Designing a minibinder against an Allokutzneria universal stress protein

The target is a nucleotide-binding universal stress protein of the UspA family, from Allokutzneria.

Target sequence: MAQRNTAPIVVGVDGGELGRRALAWAVEEARRRGCPVQAIHVWAHTPVNDVLLGSVRQMHEQARALLRQEVCAVTEGMEGIPEIVQECIPGTPANVLIEVAQDAAMLVLGRHRGGVARQAFIGSVSSACARRAFCPVVVIPGPRPRRNNAAEG

Starting binder sequence: QFSLEEYKKLIEEYGIKKVEAALAKDSEGDIFLYLFLKDGSLIIIAKVPEEFLEEAKKLVEEVQKAQ

In silico complex, binder last:
Amino acid sequence: MAQRNTAPIVVGVDGGELGRRALAWAVEEARRRGCPVQAIHVWAHTPVNDVLLGSVRQMHEQARALLRQEVCAVTEGMEGIPEIVQECIPGTPANVLIEVAQDAAMLVLGRHRGGVARQAFIGSVSSACARRAFCPVVVIPGPRPRRNNAAEG
Amino acid sequence: QFSLEEYKKLIEEYGIKKVEAALAKDSEGDIFLYLFLKDGSLIIIAKVPEEFLEEAKKLVEEVQKAQ
């Protein structure tokens, strides 16, 4: 398969259900387009003064295992899996994602529906990315709370 | 370089009657083009440079007319 100059879809994966939904959408969209996916997990540094080298290595290994597990879960049973590049990058989510997405067709992120983050309609990371990125930001909202929907009918 | 290509691809993919579009200005004065699936499953956002504002307005009008 020859390399193509097709812009990738970049997706942020946080290890939760929201990140998995975003990843699933990105992979399926990339499959339709015939373009690669860059699956990015951004993990936070702990304060440096109290961190042992072994602890940082363990956190990085945990981040990689998390991302690998999410990609495997999303691609299970899929035909025509697109090329998926996995990267775990320490840093600030918006800054890292904007940097990686400089040449992307789009940047895909998950977002909570409701909960403690109610002050931000699309979330602070998505908002910062939309303001600064060179590509559209696609937000995949989480599922509606099941118990609330069941109570109303 | 900014373009509406990704918006148009997604409108074609989902169908124009299944989307809503809007322009909104944030507290810093930046203008954003939003595209929403009516079922609430997807939102697309990009900051619109001023030279593309008229094109973005036309897209919003096109989506609204198609309803």

All structures and binding outcomes here are computed predictions rather than laboratory measurements.

Problem: The first variant makes two changes in the binder's strands, D26Q and F32R. Asp26 forms a salt bridge with target Arg131, and Phe32 rests against target Ala130 and Arg131. What happens to predicted binding?

Solution: It is greatly reduced, and the starting design remains the baseline. No reliable bound arrangement emerges. Removing a negative charge and adding a positive one beside Arg131 probably turns attraction into repulsion.

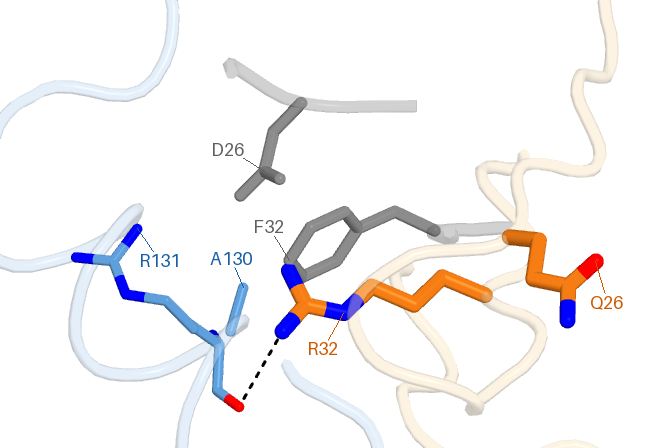
D26Q and F32R beside target Ala130 and Arg131, with old side chains gray, new ones orange and target residues blue. The close-ups each come from a single predicted structure, whose polar contacts are dashed; the text goes by what most predictions agree on, which may be fewer bonds.

Problem: Glu6, in the binder's first helix, pairs with target Arg33 and touches target Ala105 and Pro136. How does E6M fare together with F32W, which enlarges the ring beside target Arg131?

Solution: The variant ranks far worse and cannot be placed on the target with confidence. Methionine cannot keep the salt bridge, and tryptophan may fit poorly, but their effects are not separated.

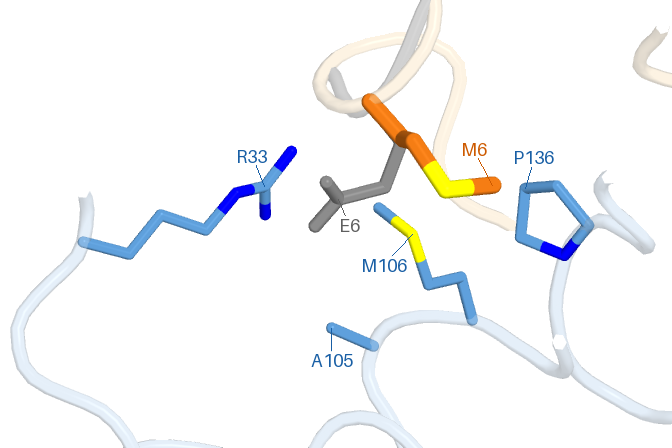
E6M overlaid on the baseline's pose, with target Arg33, Ala105, Met106 and Pro136.

Problem: Binder Glu13, on the same helix, forms a salt bridge with target Arg32 but lies near the like-charged target Glu29. What follows from two charge reversals, E6K and E13K, plus F32M?

Solution: Predicted affinity decreases sharply. Lys13 pairs with Glu29 but sits near target Arg32 and Arg33, while Lys6 hydrogen-bonds to the backbone of target Phe134. Met32 keeps the old ring's partners, but binder Leu10 and Tyr14 lose target Trp25. Repulsion from the arginines may unsettle the helix.

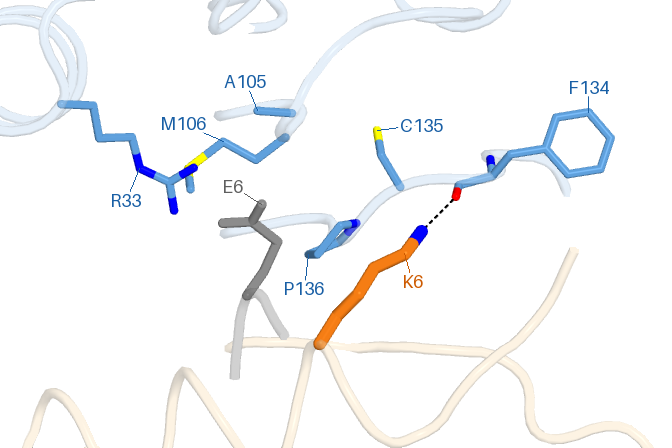
E6K with target Arg33, Phe134 and Pro136.

Problem: Binder Tyr7, in the first helix, leans on target Pro136. Ile45, in the binder's third strand, touches target Ile122 and Ala130 and shares a backbone hydrogen bond with target Val137. What do Y7F and I45V do?

Solution: Predicted binding is improved, and this variant becomes the baseline. Phe7 still meets Pro136. Val45 keeps the backbone bond and Ala130, and packs against Val137 instead of Ile122. Both changes trim a side chain while preserving its nonpolar core, which may refine the fit, though either could be responsible.

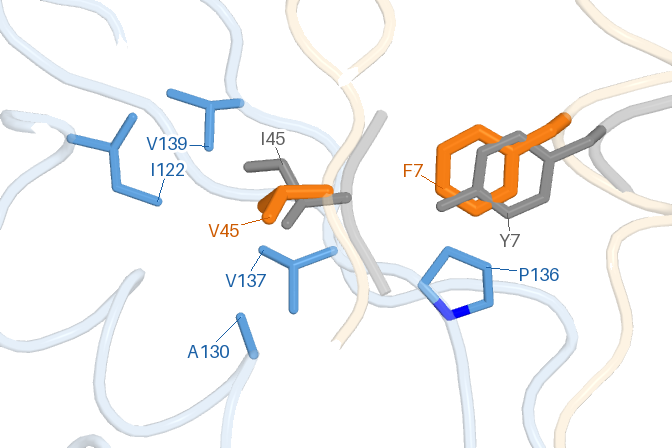
I45V and Y7F with target Ile122, Ala130, Pro136 and Val137.

Problem: The next variant combines E6A, F7L and F36M. Binder Glu6 holds target Arg33, Phe7 touches target Pro136, and Phe36, in the second strand, has no stable partner in this baseline. How does it rank?

Solution: Far worse. Ala6 reaches Arg33 only through a backbone hydrogen bond, and Leu7 stays on Pro136. Met36 gains target Phe121 and Val45 gains target Ile122, but this packing apparently cannot offset the lost salt bridge or aromatic rings.

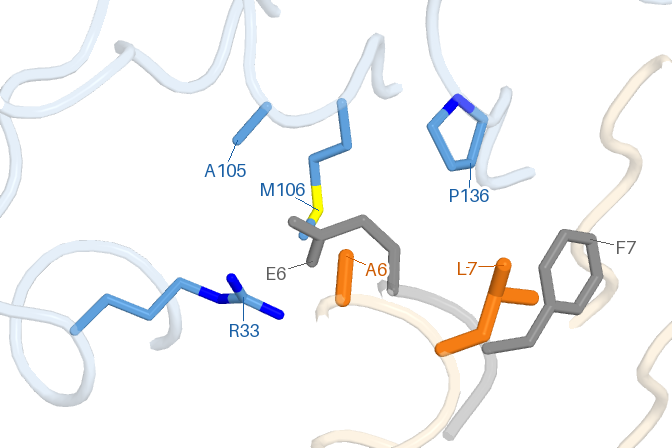
E6A and F7L with target Arg33, Ala105, Met106 and Pro136.

Problem: In the binder, helix residue Lys9 sits near the like-charged target Arg33, loop residue Asp39 has no lasting contact, and third-strand Ala46 touches target Pro136. What is the effect of K9E, D39N and A46M?

Solution: The variant is predicted to bind worse. Glu9 forms a salt bridge with Arg33, Met46 touches target Cys135 as well as Pro136, and Asn39 stays uninvolved, while binder Glu6 loses target Ala105. The gains look favorable, so the contacts do not readily explain the result, although crowding at position 46 is possible.

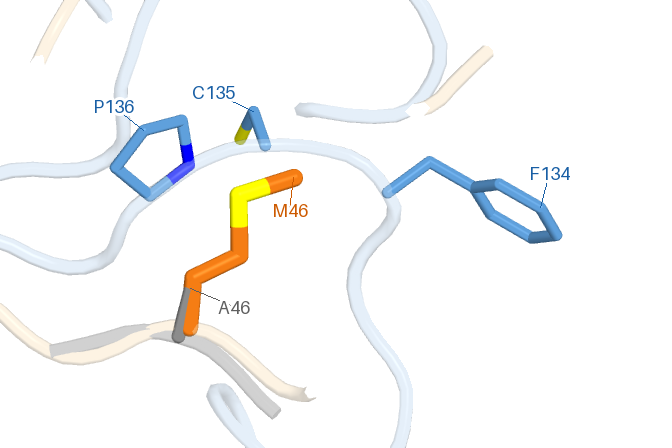
A46M with target Phe134, Cys135 and Pro136.

Problem: Binder Gln1 only grazes target Phe134, whereas Leu42, in the third strand, lies against target Trp25, Val138 and Ile140. How do Q1P and L42M affect predicted affinity?

Solution: It decreases. Pro1 and Met42 have the same partners as the residues they replace, so the contacts offer no explanation.

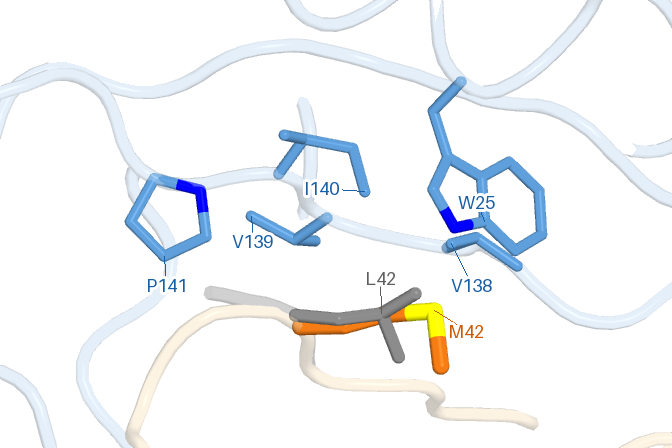
L42M with target Trp25, Val138 and Ile140.

Problem: L42M now comes with A22K and I44M. Binder Ala22, in the first strand, makes no persistent contact, and Ile44, in the third, touches target Val138. What does this combination do?

Solution: It is predicted to bind better, and all three changes enter the baseline. Met44 spans target Pro136 and Val138, Met42 keeps leucine's partners, and Lys22 finds no steady partner. The longer reach of Met44 over a nonpolar surface is a plausible cause, but no variant isolates it.

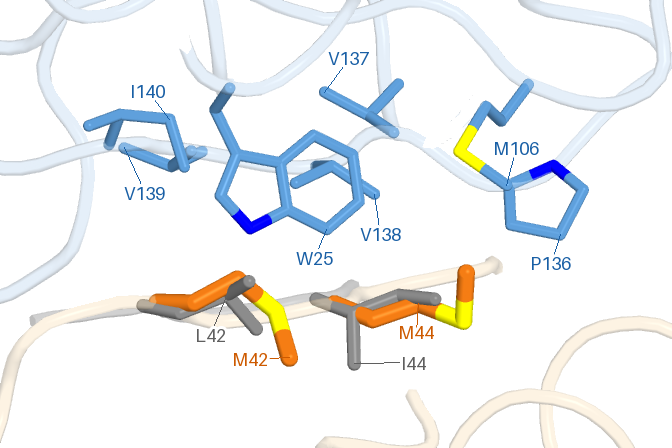
L42M and I44M with target Trp25, Pro136, Val138 and Ile140.

Problem: F7Y restores the hydroxyl on the binder ring facing target Pro136, and K9L removes the positive charge near target Arg33. Where does the variant rank?

Solution: Predicted binding is essentially unchanged, so the baseline keeps Phe7 and Lys9. Tyr7 rests on Pro136, and Leu9 just brushes Arg33. Unless the changes cancel, neither the hydroxyl nor this charge seems to matter much.

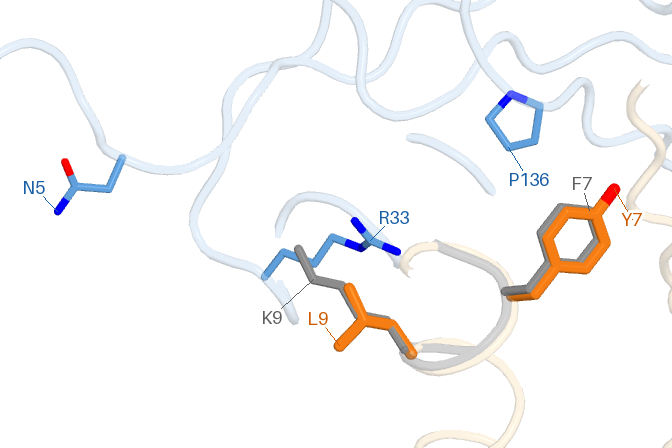
F7Y and K9L with target Asn5, Arg33 and Pro136.

Problem: Binder Ile43, in the third strand, touches target Ile122 and hydrogen-bonds, backbone to backbone, with target Val139. What happens when I43P joins E6A, at the glutamate paired with target Arg33?

Solution: Predicted binding is severely reduced, with no dependable model of the complex. Proline lacks a backbone amide hydrogen and suits strands poorly, so it probably disrupts the strand pairing. Losing the Glu6 salt bridge may add to the damage.

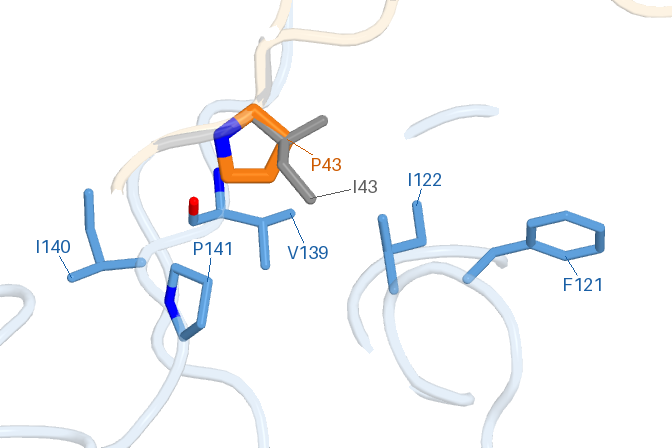
I43P overlaid on the baseline's pose, with target Ile122, Val139 and Pro141.

Problem: E6L makes the binder's partner for target Arg33 nonpolar, and V45Y puts a ring where valine meets target Ala130 and Val137. How does the pair fare?

Solution: It ranks much worse. Leu6 touches target Met106 and Pro136 but has no salt bridge. Tyr45 keeps valine's contacts, adds target Val139 and hydrogen-bonds to the backbone of target Ser126. However, the binder shifts and its Leu10 leaves target Trp25, suggesting that the ring fits only at a cost elsewhere.

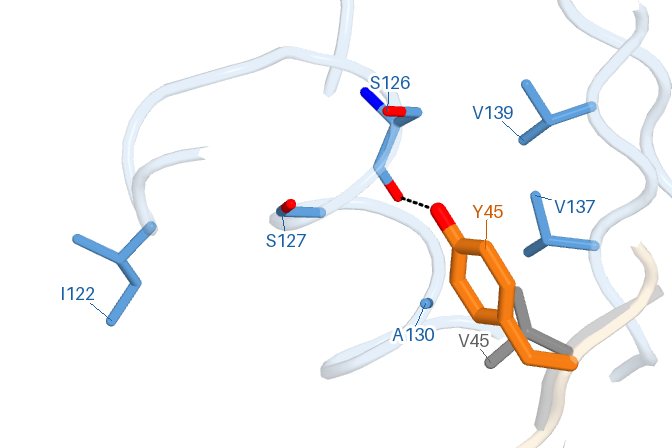
V45Y with target Ser126, Ala130, Val137 and Val139.

Problem: Binder Phe7 and Ala46 both touch target Pro136. What do F7R and A46Y do to predicted affinity?

Solution: It decreases greatly. Tyr46 contacts Pro136, but Arg7 hardly does, and binder Glu6 loses target Arg33, Ala105 and Pro136. Added bulk and charge around the proline may push the helix away.

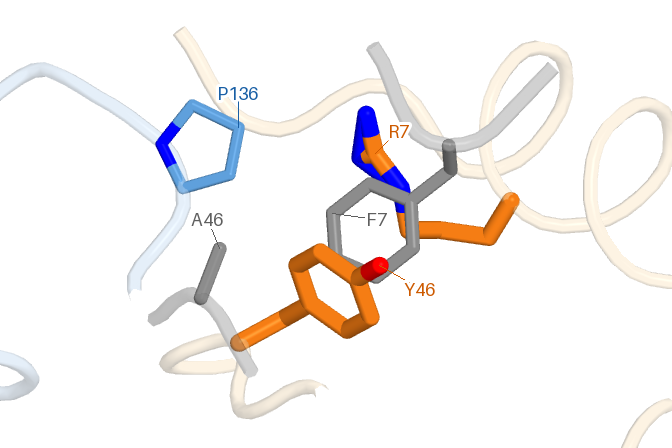
A46Y and F7R with target Pro136.

Problem: Binder loop residue Glu28 forms a salt bridge with target Arg131, which binder Phe32 also touches. Met42 covers target Trp25, Val138 and Ile140. What results from E28M, F32V and M42Q?

Solution: The variant is predicted to bind far worse, and its position on the target is uncertain. It removes a charge, shrinks a packing side chain and puts a polar amide on a nonpolar patch, any of which could contribute.

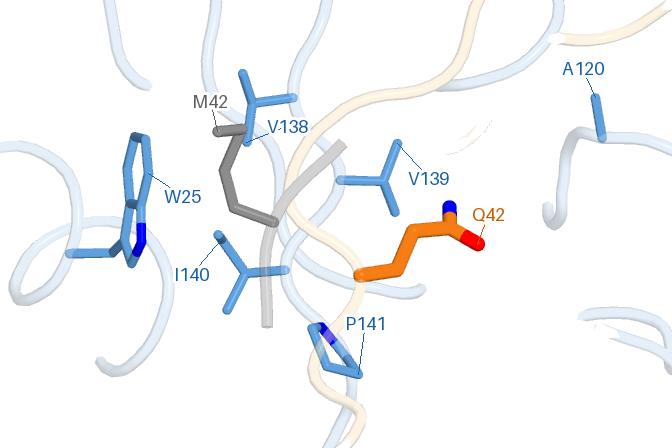
M42Q with target Trp25, Val138 and Ile140.

Problem: E13I replaces the binder's partner for target Arg32, F32Y adds a hydroxyl near target Ala130 and Arg131, and M42L restores leucine beside target Trp25. How does this compare with the baseline?

Solution: It ranks far worse, again without a trustworthy bound structure. Leucine served at position 42 in earlier baselines, so the lost salt bridge and the added hydroxyl are the likelier causes.

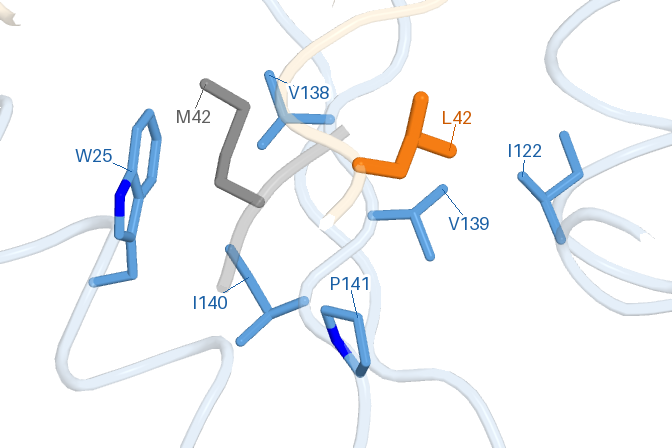
M42L overlaid on the baseline's pose, with target Trp25, Val138 and Ile140.

Problem: Binder Tyr14, in the first helix, hydrogen-bonds to target Trp25, while Glu6 pairs with target Arg33 and Ala46 meets target Pro136. What do E6R, Y14W and A46V bring?

Solution: Predicted binding is strongly reduced. Arg6 bonds to the backbone of target Ala104, Trp14 lies against Trp25 and bonds to target Glu29, and Val46 has no stable contact. Binder Leu10 moves from Trp25 to target Met106, and Glu13 switches from target Arg32 to Arg33. The charge reversal may drive this rearrangement, though the larger side chains could too.

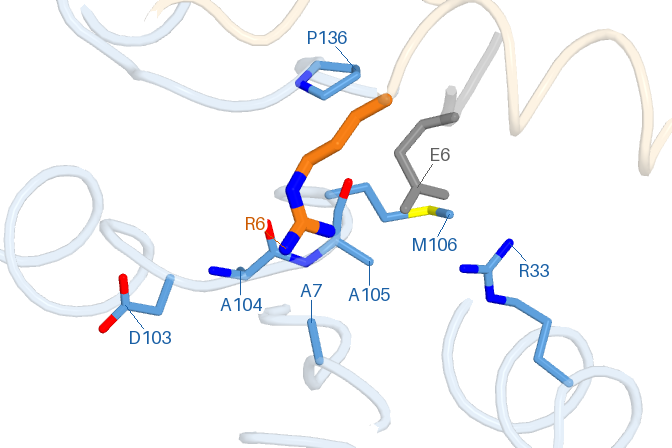
E6R with target Arg33, Ala104, Ala105 and Pro136.

Problem: Binder Asp30, in the second strand, forms a salt bridge with target Arg131. Lys47, in the third, lightly touches target Ala130 and Arg131, and Phe7 sits on target Pro136. How do F7L, D30Q and K47R fare?

Solution: Predicted affinity decreases. Leu7 retains Pro136 and Arg47 hydrogen-bonds to the backbone of Arg131, but Gln30 only skims that arginine. The new bond probably does not replace the lost charge pairing.

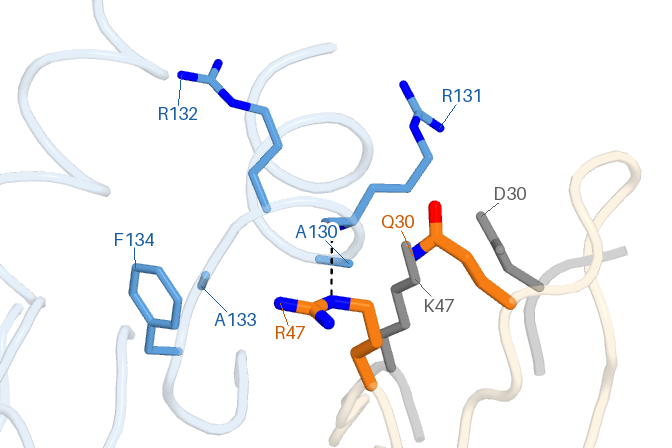
K47R and D30Q with target Ala130, Arg131 and Phe134.

The best design overall carries Y7F, A22K, L42M, I44M and I45V. It ranks far better than the start, and its interface is predicted with confidence.

Final binder sequence: QFSLEEFKKLIEEYGIKKVEAKLAKDSEGDIFLYLFLKDGSMIMVAKVPEEFLEEAKKLVEEVQKAQ

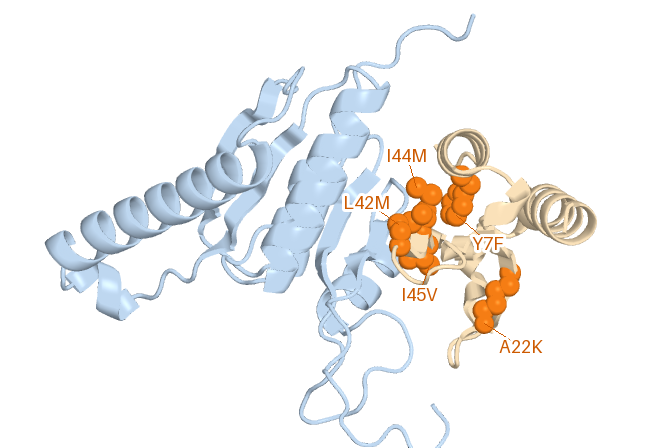
The final complex, with the target pale blue, the binder pale orange and side chains that differ from the start as orange spheres.

The predictions favor a binder whose third strand pairs with the target's, through backbone bonds from Ile43 and Val45 to target Val139 and Val137. Its side chains should be nonpolar: methionines at 42 and 44 cover target Trp25, Pro136, Val138 and Ile140, with compact valine at 45 and alanine at 46. Variants with glutamine at 42, proline at 43, tyrosine at 45 or larger residues at 46 all rank worse.

Around that strand, the predictions favor acidic side chains facing the target's arginines: binder Glu6 for Arg33, Glu13 for Arg32, and Asp26, Glu28 and Asp30 for Arg131. They also favor phenylalanine at binder position 32, phenylalanine or tyrosine at 7, and keeping binder Leu10 and Tyr14 on target Trp25. Every variant that replaces Glu6 or Phe32 ranks far worse, although always alongside other changes. The safest reading is to preserve both, and to avoid trading established salt bridges and a close fit for extra contacts.